Scientist: A leucine sits at the very end of the target chain, with several binder side chains gathered around it. The target is a stretch of a serine/threonine protein kinase from Eupercaria fish, and the binder is a nanobody, numbered sequentially along its chain.

Target: MAVFKPENVEDFYEIGEVLGSGHFAQVRKVRERATGTYWAGKFLKIRKNTCSRLGLDRSRLEEEVDILHAIQHPNIITLKDVFESRAEVVLVLEL

Starting nanobody: QVQLQESGGGLVQPGGSLRLSCAASGSIDRILTAGWYRQTPGNQRELVATIFSDGDTNYADSLKGRFTISRENAENTVYLQMNSLKPEDTAIYYCKYIIWSPSLDVRAYWGQGTQVTVSS

The two are predicted to dock like this:
Amino acid sequence: MAVFKPENVEDFYEIGEVLGSGHFAQVRKVRERATGTYWAGKFLKIRKNTCSRLGLDRSRLEEEVDILHAIQHPNIITLKDVFESRAEVVLVLEL
Amino acid sequence: QVQLQESGGGLVQPGGSLRLSCAASGSIDRILTAGWYRQTPGNQRELVATIFSDGDTNYADSLKGRFTISRENAENTVYLQMNSLKPEDTAIYYCKYIIWSPSLDVRAYWGQGTQVTVSS
């Protein structure tokens, strides 16, 4: 089971410019405050219940995060951190 | 769909210099970063340097000052200038592009690797 951090992502990362956008996702450059290192953050809108058409199914995303942690594939991005707020999940991606 | 062409590796004496290059071609929507990793036998690939499309860079702490990453936007090419080379820099150097597209999301692409050998 993946553990999504309940902390505010902005406490750990400085959120920068948009690099790309999709239907329920936005990719932004982020700067890790502790190291000054740049990464990417994928900001995903999560629906509150299964009846909502706004955002992604949270349980499906949890499965995808678990698969990403288990998979070692050269073309698949490695997850550095995962944060969750009320309606948003942020995937911090190693680049 | 995305092809990477690496060049510039080889054999060099300690204290010498090499310049690696890596050109990306094919169906490229948006390059997020480009850069290099290196690998020695029995070890995982380690970060050398990356550069974002806006010019911000990451370097492995131990290599900062000796290695410089740069890019040429017009040709989708990234360069690694390696100076003051030491035997411990001997490794296979892999270029890596991170490309975003609406259809594939964020994907990594790796070159085939180029050998750098620092030996007298």

How is that leucine held?

Colleague: Every structure and binding effect here is a computational judgment, with nothing measured. The leucine is target Leu95, and binder Thr33, Phe52 and Ile98 pack against it. Nearby, the binder's CDR2 loop faces target Lys29 and Tyr38, while CDR3 stretches from target Gly20 across to Ile77 and Asn75. The starting design is our template until a mutant improves on it.

Scientist: Does A108I, in CDR3, make the nanobody a weaker binder?

Colleague: No, predicted binding is about unchanged, so the template stays. Binder Ala108 packs and hydrogen-bonds with target Asn75. Isoleucine also reaches target Ile76 and Ile77, but a backbone-to-backbone bond with Asn75 goes, as does binder Tyr37's bond to target Leu95. The gains and losses may cancel.

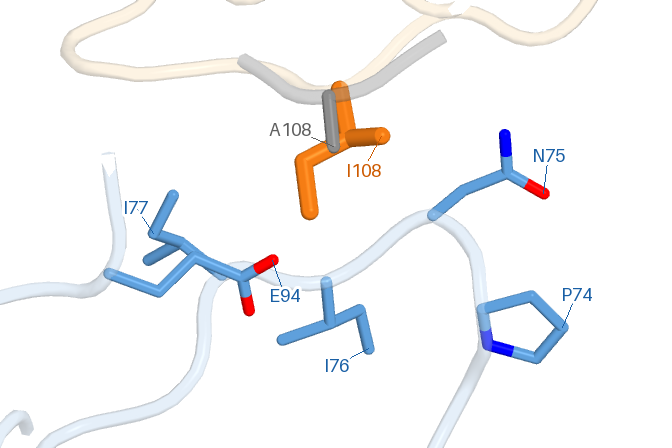
A108I near target Asn75, Ile76 and Ile77, with the old side chain gray, the new one orange and target residues blue. The close-ups each come from a single predicted structure, whose polar contacts are dashed; only those that persist from model to model count as bonds in the text.

Scientist: Could V106L, also in CDR3, weaken the interaction?

Colleague: Unlikely; it should stay similar, and the edit is not kept. Binder Val106 lies against target Ile77 and Leu93, whereas leucine touches only Ile77. The side chain stays hydrophobic, but its extra length finds no new partner.

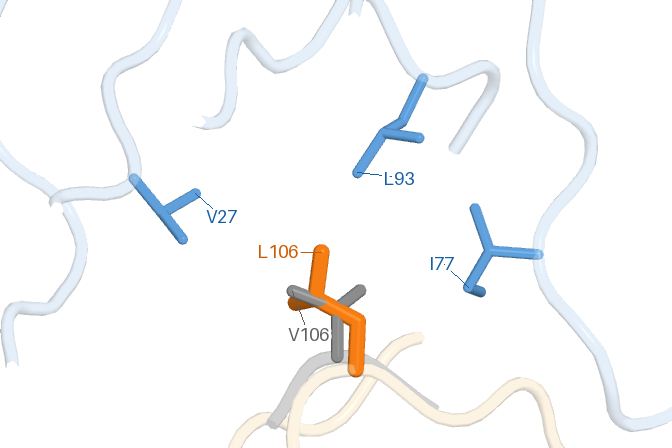
V106L beside target Val27, Ile77 and Leu93.

Scientist: What's the binding verdict on F52R/D105N?

Colleague: Unfavorable: far weaker predicted binding, so both are dropped. In the template, binder Phe52 rests on target Lys29, Tyr38, Trp39 and Leu95, and binder Asp105 forms a salt bridge with target Lys42. The mutant cannot be placed reliably on the target. Arginine might bring positive charge too near Lys29, and asparagine cannot form a salt bridge, but this pair doesn't separate the two effects.

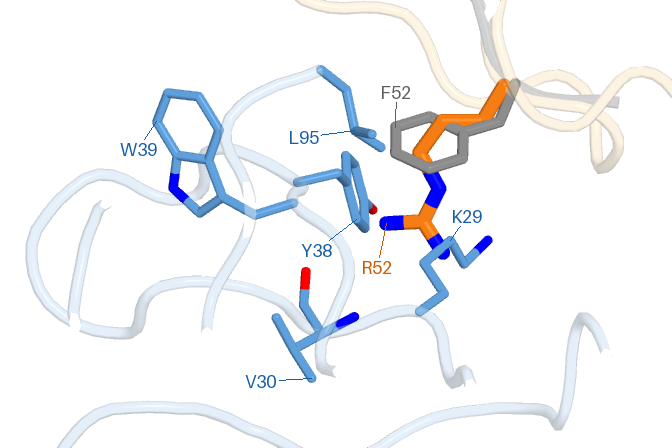
F52R overlaid on the template's pose, near target Lys29, Tyr38, Trp39 and Leu95.

Scientist: Does D54W, in CDR2, make it a weaker binder?

Colleague: No, a stronger one by prediction, and this becomes the template. Binder Asp54 pairs with target Lys29 but sits near the like charge of target Glu17. Tryptophan gives up both and spreads over Lys29, Tyr38 and Leu95. Binder Phe52 and Tyr37 surrender some contact, while binder Lys96 gains a salt bridge to target Glu94. A broad ring probably suits these nonpolar surfaces, including the lysine's carbon chain, better than a carboxylate does.

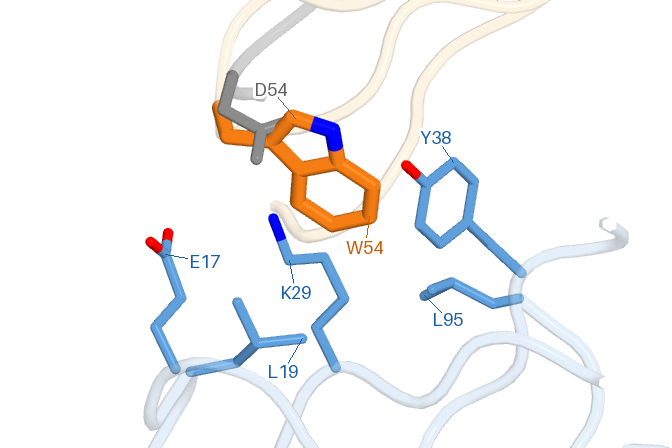
D54W among target Glu17, Leu19, Lys29, Tyr38 and Leu95.

Scientist: Could W54L weaken the interaction?

Colleague: Yes, it likely weakens it a great deal, and Trp54 stays. With leucine replacing the ring that covers target Lys29, Tyr38 and Leu95, no dependable binding arrangement emerges. Hydrophobicity alone seems insufficient: leucine offers neither tryptophan's flat face nor aspartate's salt bridge.

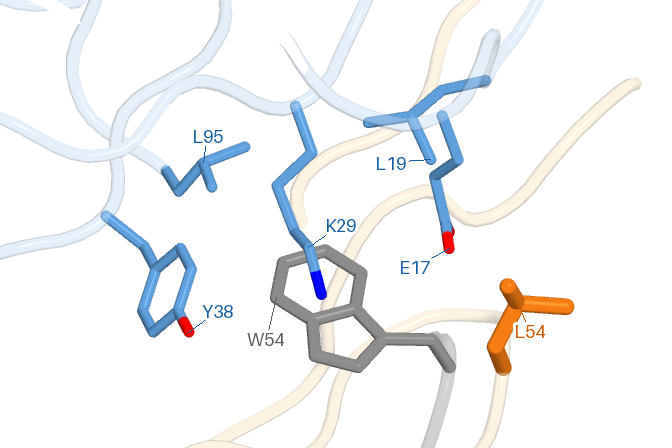
W54L near target Leu19, Lys29, Tyr38 and Leu95.

Scientist: What's the verdict on W100L, in CDR3?

Colleague: Favorable: stronger predicted binding, so it joins the template. Binder Trp100 covers target Gly20, Ser21 and Val27. Leucine keeps only Val27, and binder Leu104 now settles against target Gly20, Ser21 and Ala25. The smaller side chain may let the loop fit more closely there, outweighing some contact lost at binder Asp105 and Ala108.

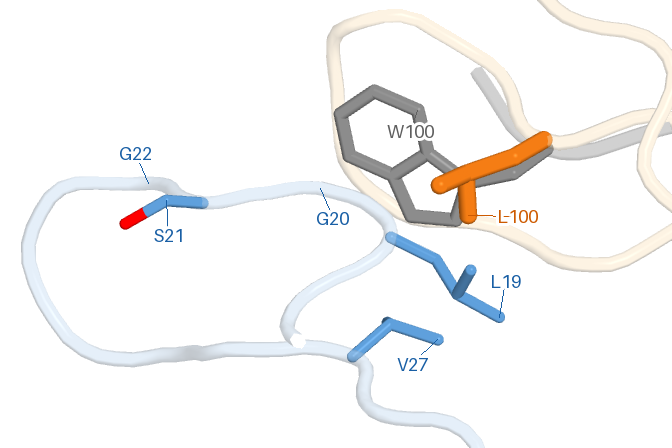
W100L beside target Gly20, Ser21 and Val27.

Scientist: Does V106L/A108I make this template a weaker binder?

Colleague: No, it is predicted to bind more strongly, and both edits are carried forward. Binder Leu106 keeps valine's contacts with target Ile77 and Leu93, while Ile108 extends alanine's reach from target Asn75 to Ile76 and Ile77. Binder Asp56 and Trp110 gain hydrogen bonds to target Tyr38 and Asn75, respectively. Fuller packing around Ile77 is a plausible cause. Neither edit helps alone in the starting design, so they may need each other, the intervening edits, or both.

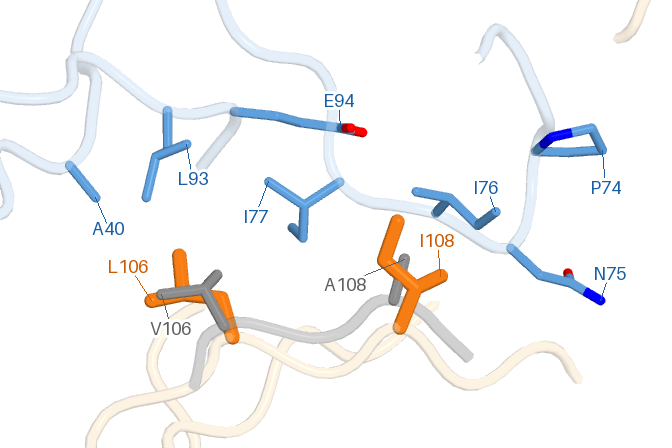
V106L/A108I against target Asn75, Ile76, Ile77 and Leu93.

Scientist: Could I98K, in CDR3, weaken the interaction?

Colleague: Yes, it likely weakens it severely, so Ile98 remains. That binder isoleucine packs against target Ile77, Glu94 and Leu95. Lysine gains a salt bridge to Glu94 and a hydrogen bond to the Leu95 backbone, but leaves Ile77. Binder Trp54 and Trp110 also lose packing, on target Leu19 and Pro74. The new polar bonds apparently cannot repay the cost of putting a charge in this hydrophobic center.

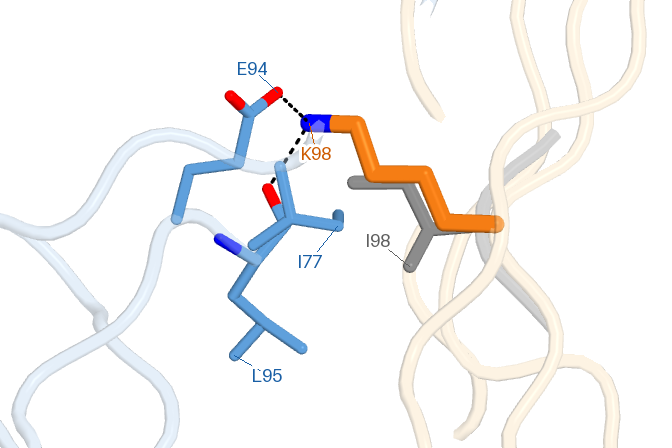
I98K beside target Ile77, Glu94 and Leu95.

Scientist: What's the binding verdict on S53G/D105K?

Colleague: Indifferent: no real change is predicted, and neither is kept. Binder Ser53 only grazes target Leu19, and glycine makes no lasting contact. Lys105 merely brushes target Lys42, where aspartate forms a salt bridge. That bridge looks dispensable, which points toward F52R as the likelier problem in F52R/D105N, without proving it.

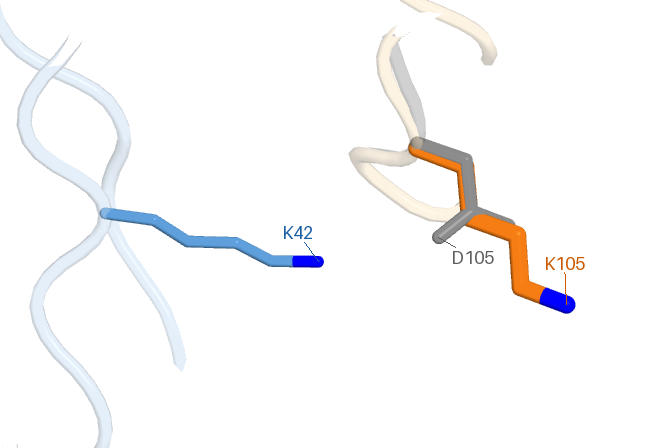
D105K next to target Lys42.

Scientist: Does F52P make it a weaker binder?

Colleague: Yes, weaker in the prediction, so Phe52 stays. Its ring lies against target Tyr38 and Leu95, and proline keeps hold of neither. Binder Asp56 also loses its hydrogen bond to Tyr38. The missing aromatic surface is a likely cause, though proline may also distort the CDR2 backbone.

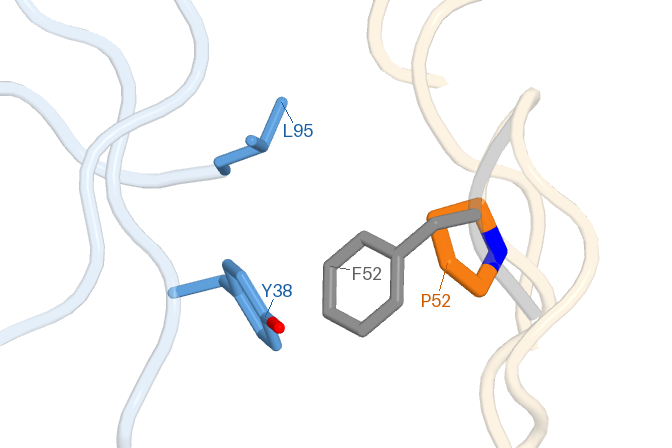
F52P near target Tyr38 and Leu95.

Scientist: Could S53G/D56S weaken the interaction?

Colleague: Unlikely; it should stay similar, and the template stands. Binder Ser53's faint touch on target Leu19 disappears, along with Asp56's hydrogen bond to target Tyr38, and neither replacement finds a steady partner. That bond probably adds little, perhaps because water can satisfy the same groups.

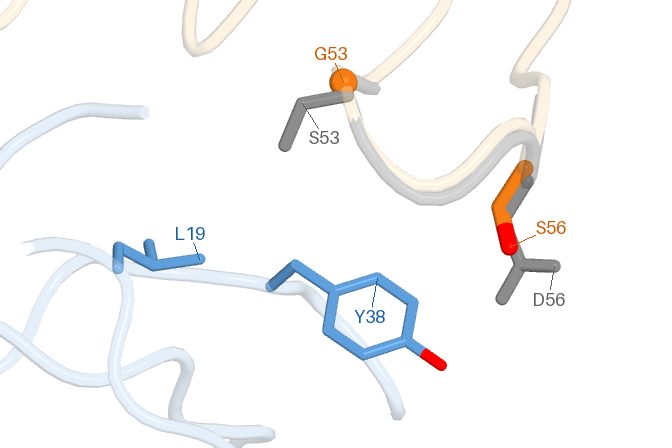
S53G/D56S near target Leu19 and Tyr38.

Scientist: What's the verdict on W54Y?

Colleague: Unfavorable: weaker predicted binding, so it is set aside. In this template binder Trp54 spans target Leu19, Lys29, Tyr38 and Leu95. Tyrosine keeps only Leu19, shifting toward target Glu17 and hydrogen-bonding to the target's Val18 backbone. Binder Asp56 switches from Tyr38 to a salt bridge with Lys29. The hydroxyl may draw the ring away from the surface it would otherwise cover.

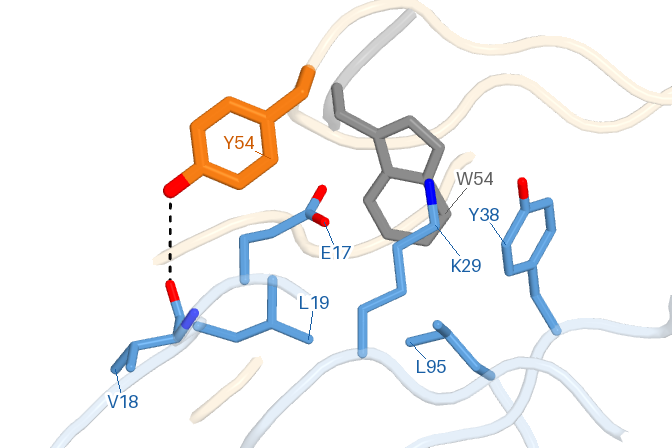
W54Y among target Glu17, Val18, Leu19, Lys29, Tyr38 and Leu95.

Scientist: Does L106F make it a weaker binder?

Colleague: No, computed binding is about the same, and Leu106 stays. Phenylalanine retains target Ile77 and Leu93 and adds Val27 and Ala40. However, the salt bridges from binder Lys96 to target Glu94 and from binder Asp105 to target Lys42 both go. There seems to be room for a ring, with the extra packing offset by changes nearby.

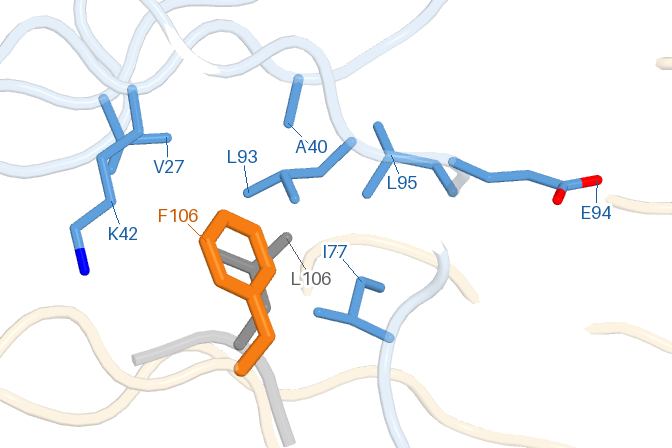
L106F among target Val27, Ala40, Ile77 and Leu93.

Scientist: Could K96D, at the base of CDR3, weaken the interaction?

Colleague: Yes, it likely weakens it, so Lys96 is retained. Its salt bridge to target Glu94 vanishes, the aspartate finds no stable contact, and binder Trp110 loses packing on target Pro74 and its bond to Asn75. Since L106F loses the same bridge with no net penalty, the cost may come from placing an acid near Glu94 or from unsettling Trp110.

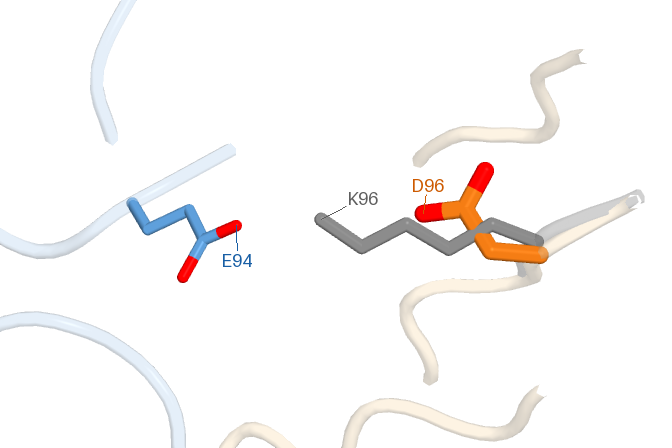
K96D next to target Glu94.

Scientist: What's the binding verdict on L100H?

Colleague: Unfavorable: binding is expected to weaken, and Leu100 stays. Histidine trades leucine's packing on target Val27 for a hydrogen bond to the target's Leu19 backbone. Binder Leu104 picks up target Gln26, while binder Asp56 lets go of target Tyr38. Alongside the tryptophan result, this suggests the spot prefers a compact, nonpolar side chain.

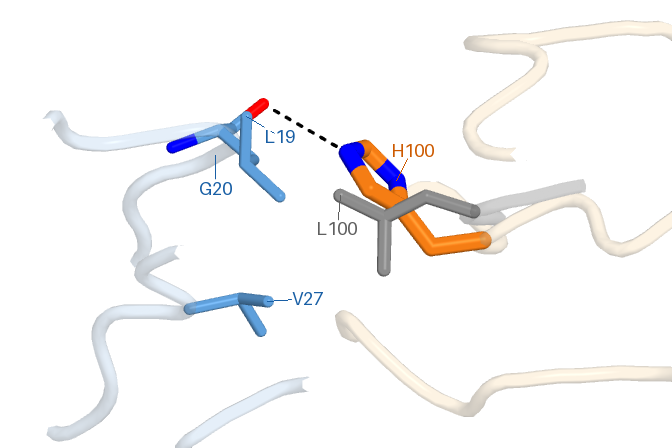
L100H beside target Leu19, Gly20 and Val27.

Scientist: Does W54F make it a weaker binder?

Colleague: No, predicted binding is essentially unchanged, so the template keeps Trp54. Phenylalanine loses target Leu19 but still covers Lys29, Tyr38 and Leu95. It differs from tyrosine only by the hydroxyl, which supports the idea that this group pulls tyrosine out of place.

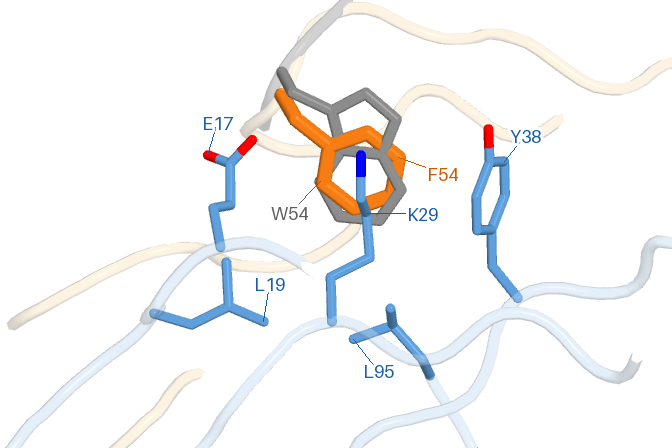
W54F among target Leu19, Lys29, Tyr38 and Leu95.

Scientist: Which design comes out best overall?

Colleague: The one carrying D54W/W100L/V106L/A108I. Its interface is modelled with confidence, and its predicted binding is far stronger than the starting nanobody's.

Final nanobody: QVQLQESGGGLVQPGGSLRLSCAASGSIDRILTAGWYRQTPGNQRELVATIFSWGDTNYADSLKGRFTISRENAENTVYLQMNSLKPEDTAIYYCKYIILSPSLDLRIYWGQGTQVTVSS

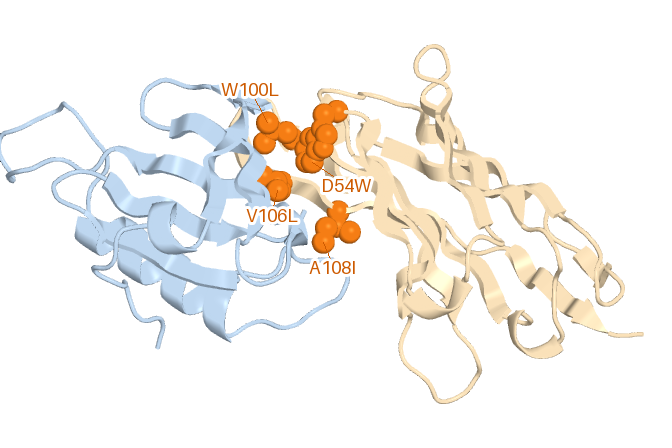
The whole final complex, with the target pale blue, the binder pale orange and side chains that differ from the start as orange spheres.

Scientist: So what does this target want from a binder?

Colleague: The predictions favor well-fitted nonpolar packing. In the binder's CDR2, that means Phe52 and a tryptophan or phenylalanine at 54, covering target Tyr38 and Leu95. In CDR3, it means Ile98 between target Ile77 and Leu95, and a leucine at 100 against target Val27, leaving room for binder Leu104. Around target Ile77, they favor leucine or phenylalanine at binder position 106 together with isoleucine at 108. Binder Lys96 suits the neighboring target Glu94, while binder positions 53, 56 and 105 look tolerant.

They disfavor proline and possibly arginine at binder position 52, leucine or tyrosine at 54, aspartate at 96, lysine at 98 and histidine at 100. Above all, they argue against giving up packing at 54, 98 or 100 to gain a hydrogen bond or salt bridge.